User: The target is histidinol-phosphate transaminase from Clostridium, possibly a single domain of it.

Target: MYETTFKELNIEYIKSYVSFIMFKLGEKASELVDFLQRNRIIVKDGKLIGMNGFVRISMGTEEQNRIVIDNIKKFLTHNY

Starting antibody Fv, numbered sequentially along each chain: VH: EVQLEESGGGLVTPGGSLRLSCAASGYSLSDSPASWVRQTPEKRLEWVAFISLFSIIKSYPDTVKGRFTISRDDAKNTLYLQMSSLQSEDTAMYYCTRIAKRGAMYWGRGTTLTVSS VL: QAVVTQESALTTSPGETVTLTCRSSTGAITDEYHVNWVQEKPDHLFTGLIGATSNRVAGVPVRFSGSLIGGKAALTITGAQTEDEAIYFCALRYDAHTVFGGGTKLTVL

Reply: All structures here, and all verdicts on whether binding rises, falls or holds, are computed rather than measured.

User: What do VH S32R and L53F do together? S32 grazes target H78, while L53 rests on target K28, F75 and L76, with a backbone hydrogen bond to L76.

Reply: They are predicted to weaken binding, so the start remains the working design. No reliable pose emerges; either larger side chain might crowd the interface.

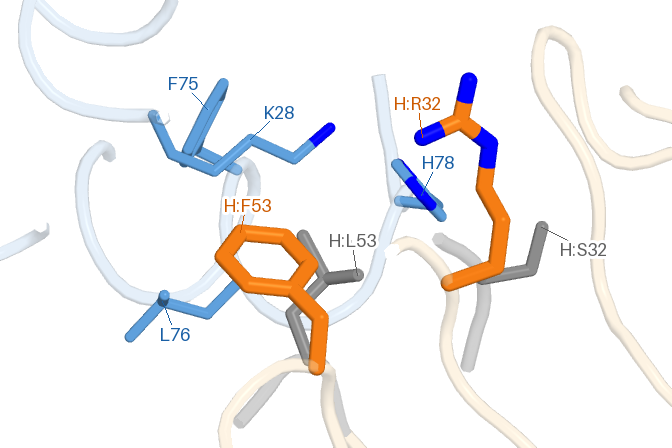
VH L53F and S32R near target K28, F75, L76 and H78, with old side chains gray, new ones orange and target residues blue. In every panel, a dashed line is a polar contact in that particular model; the text follows the consensus of the predictions, so the two can differ.

User: And VH F50D with VL A52G? F50 lies against target T77, and A52 brushes target Y80.

Reply: Predicted binding is essentially unchanged, and neither is kept. Both positions lose steady contact, though new contacts elsewhere, including VH I57 with target K73, may compensate.

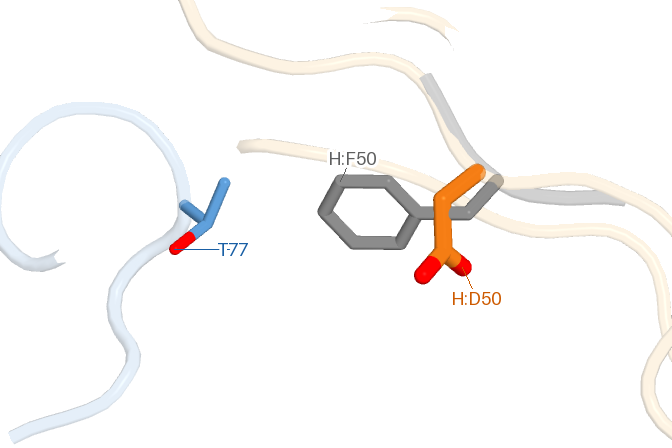
VH F50D beside target T77.

User: VH F54 in CDR-H2 touches target L25, K28 and L76. How does F54V fare?

Reply: It is predicted to strengthen binding and becomes the working design. Valine keeps L25 and K28 but gives up L76. A compact hydrophobic group may fit more comfortably here than a ring.

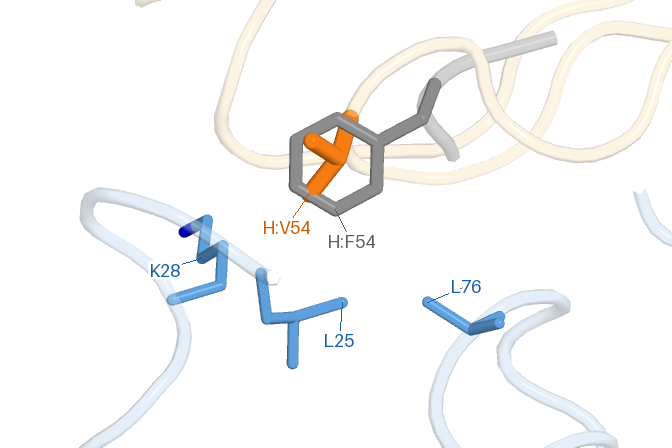
VH F54V with target L25, K28 and L76.

User: What about VH I56P and I57R? Both isoleucines contact target L9 and L76, and I56 also meets I11.

Reply: The calculation disfavors the pair, so both isoleucines stay. Proline only skims target N10, and arginine E8 and L9. The likely cost is lost cover for a hydrophobic patch.

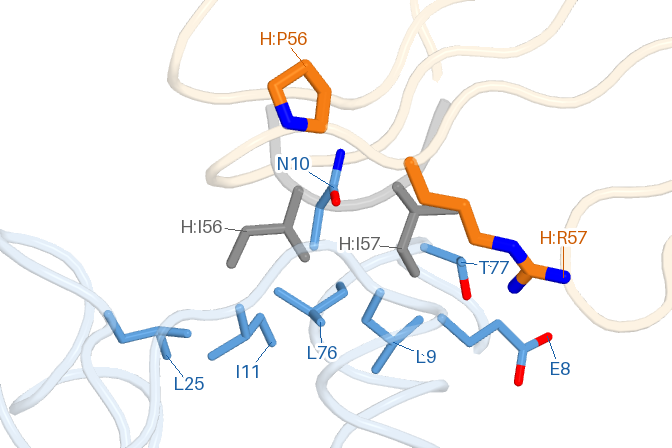
VH I56P and I57R near target L9, I11 and L76.

User: Suppose VH K101W joins VL R93K. K101 forms a salt bridge with target E31 and contacts H78; R93 hydrogen-bonds to target N79 and the T77 backbone.

Reply: Predicted binding holds level, and the working design stands. Tryptophan keeps the backbone bond to H78 and adds target F35, K74 and N79, while lysine leans on Y80. New packing may offset the lost polar contacts.

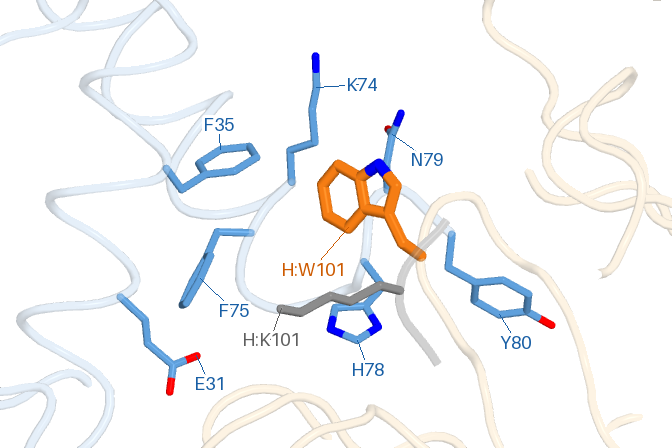
VH K101W among target E31, F35, K74, H78 and N79.

User: How about VH S32W with VL R93Y, again at the residues bordering target H78 and bonding to T77 and N79?

Reply: This variant is predicted to bind more weakly and is dropped. Tryptophan settles against H78 and tyrosine keeps the T77 bond, but the bonds from VL 93 to N79 and VH A100 to H78 disappear. The rings may disturb this network.

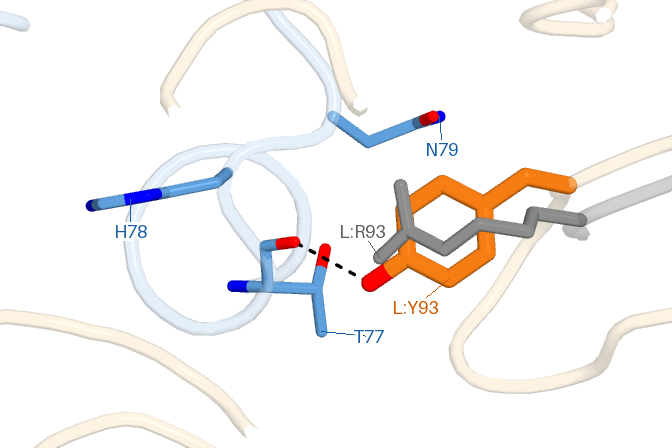
VL R93Y with target T77, H78 and N79.

User: What if VH F50, against target T77, gains a hydroxyl through F50Y?

Reply: It is predicted to destabilize the complex severely, so F50 stays. No dependable pose is found. Since the smaller aspartate is tolerated in its pairing, lack of room is a plausible cause.

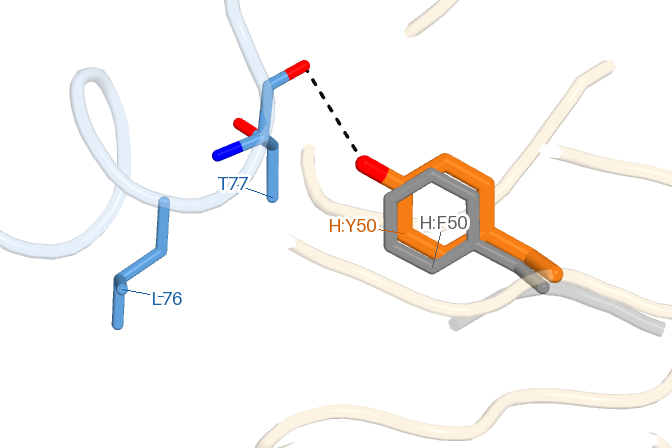
VH F50Y near target L76 and T77.

User: Consider VH L53M with VL H34I. L53 now sits on target F75 and L76; H34 contacts target N79 and Y80 and hydrogen-bonds to their backbone.

Reply: The combination is disfavored by the calculation and set aside. Methionine adds target H78, but isoleucine retains only packing with N79, and VH V54 leaves target L25. Those losses may outweigh the gains.

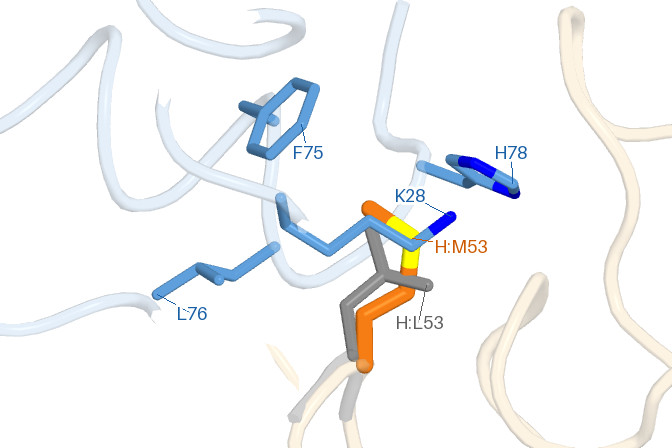
VH L53M with target K28, F75, L76 and H78.

User: And VL H34L with D95Y? H34 holds target N79 and Y80, and D95 has a backbone hydrogen bond to N79.

Reply: These are predicted to stabilize the complex, and both enter the working design. Leucine packs against N79 and Y80 without histidine's hydrogen bonds, while tyrosine reaches target K73 and K74. VL R93 trades its N79 bond for the H78 backbone. A ring lying along the lysines' hydrocarbon stems may help, though neither mutation is isolated.

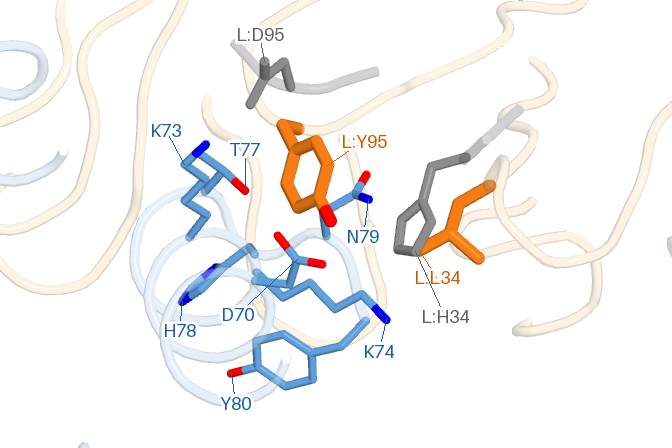
VL H34L and D95Y near target K73, K74, N79 and Y80.

User: What of VH R102N with VL R93S? R102 just reaches target Y80, and R93 bonds to the backbone of target T77 and H78.

Reply: Binding is predicted to weaken, so both arginines remain. Asparagine makes no lasting contact, serine merely brushes target N79, and VH K101 loses its H78 bond. Serine is probably too short to replace arginine's hydrogen bonds.

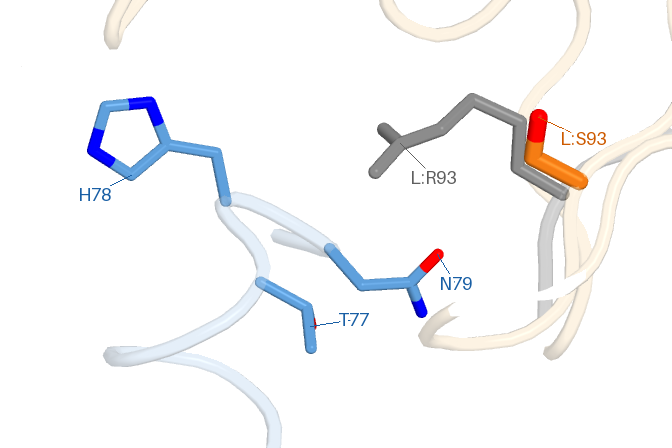
VL R93S with target T77, H78 and N79.

User: VL E32 in CDR-L1 makes glancing contact with target N79. What does E32D do?

Reply: The calculation sees no real difference, and it is not adopted. Aspartate is equally peripheral, as might be expected from an acid swapped for a shorter one.

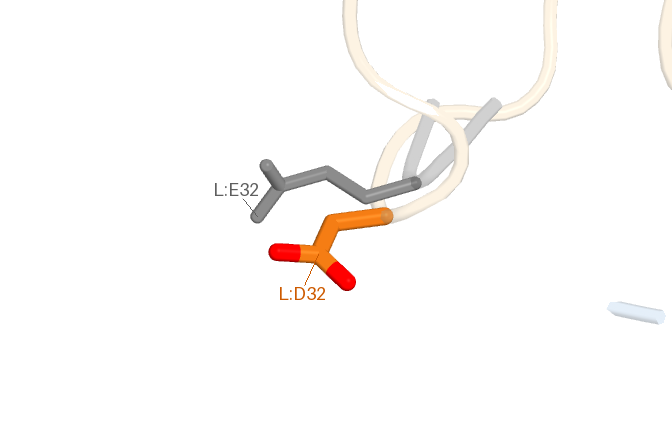
VL E32D, with no target residue close enough to draw.

User: How does VH F50H pair with L53M? The originals rest on target T77 and on F75 and L76, respectively.

Reply: The variant is predicted to bind more weakly and is discarded. Histidine keeps T77, and methionine keeps leucine's contacts while adding target H78, so the contacts do not explain the decline.

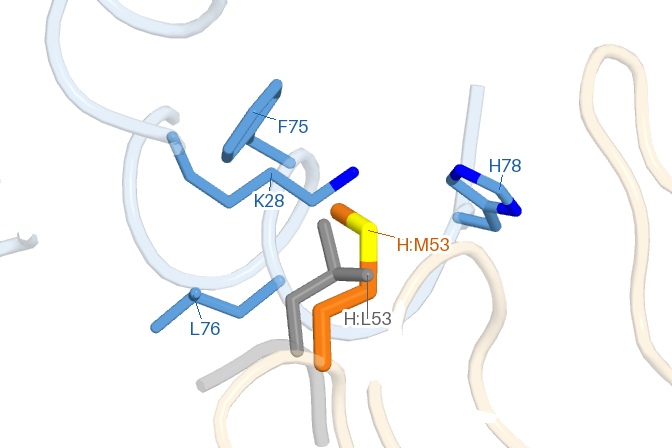
VH L53M beside target K28, F75, L76 and H78.

User: What about VH A100D with VL E32G? A100 bonds through its backbone to target H78, and E32 grazes target N79.

Reply: The calculation favors them, and the working design takes both. Aspartate preserves the H78 bond, glycine gains a backbone hydrogen bond to N79, and VL Y95 now touches N79 too. Glycine may let its loop approach more closely, but either mutation could be responsible.

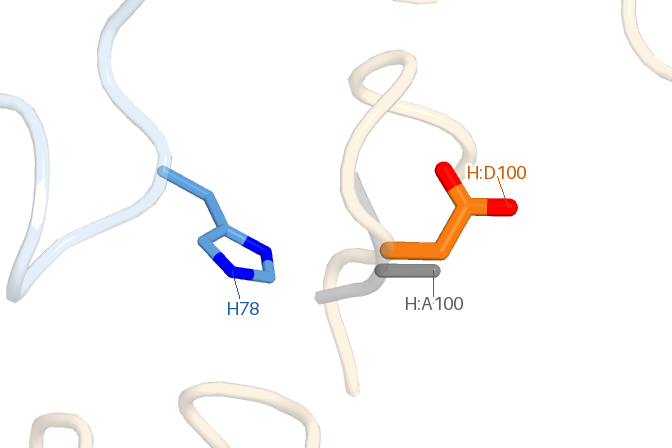
VH A100D beside target H78.

User: VH K101 in CDR-H3 pairs with target E31 and contacts H78. What happens on reversing its charge with K101D?

Reply: Predicted binding is about the same, so lysine stays. Only the backbone bond to H78 survives, suggesting that the salt bridge contributes little overall.

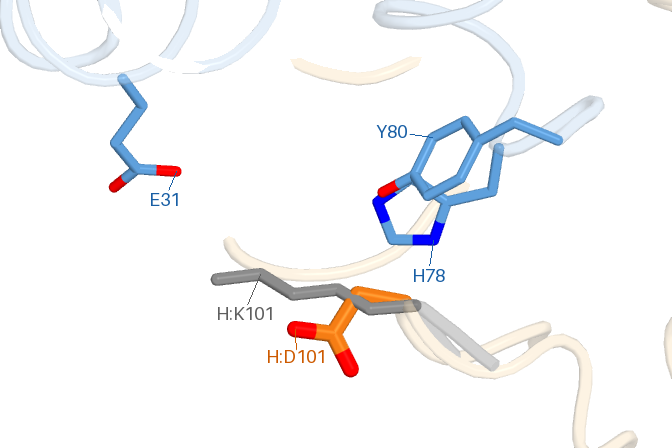
VH K101D with target E31, H78 and Y80.

User: And if that mutation opposite target E31 comes with VH K58I, where lysine has no steady target contact?

Reply: The prediction is again level, and neither is kept. Isoleucine also stays out of contact, and aspartate retains the H78 bond, so this backbone link probably matters more than either side chain.

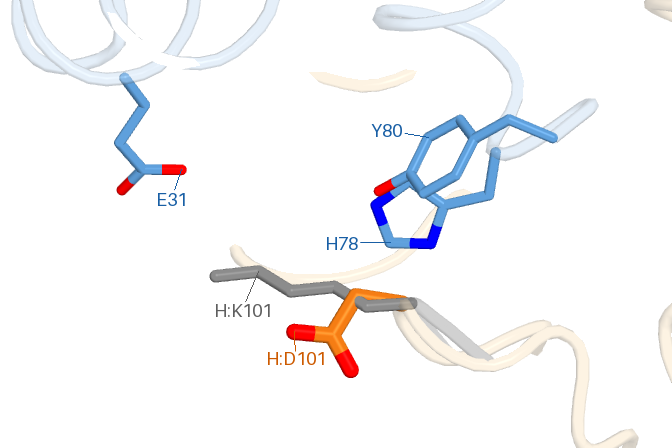
VH K101D near target E31, H78 and Y80, in the variant containing K58I.

User: Which design is best overall?

Reply: The one carrying VH F54V and A100D with VL E32G, H34L and D95Y. It is predicted to bind far more tightly than the start, with a confidently modelled interface.

Its sequence: VH: EVQLEESGGGLVTPGGSLRLSCAASGYSLSDSPASWVRQTPEKRLEWVAFISLVSIIKSYPDTVKGRFTISRDDAKNTLYLQMSSLQSEDTAMYYCTRIDKRGAMYWGRGTTLTVSS VL: QAVVTQESALTTSPGETVTLTCRSSTGAITDGYLVNWVQEKPDHLFTGLIGATSNRVAGVPVRFSGSLIGGKAALTITGAQTEDEAIYFCALRYYAHTVFGGGTKLTVL

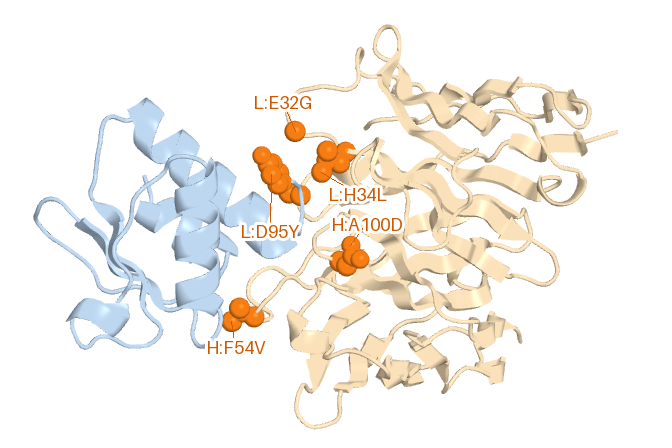
The final complex, with the target pale blue, the binder pale orange and side chains differing from the start as orange spheres.

User: What does this target want from a binder?

Reply: The predictions favor aliphatic side chains over target L9, I11, L25, F75 and L76, supplied by VH L53, a compact V54, I56 and I57. They also favor hydrogen bonds along target T77 to N79, from the backbone of VH 99 to 101 and VL G32, and from VL R93, where lysine is tolerated in one pairing. VL L34 against target N79 and Y80 is favored together with aromatic VL Y95 on K73 and K74. The charge at VH 101 appears flexible.

The clearest thing to avoid is tyrosine at VH 50. On evidence from paired mutations only, the predictions also discourage bulk at VH 32, phenylalanine or methionine at VH 53, proline and arginine at VH 56 and 57, and uncharged residues at VL 93.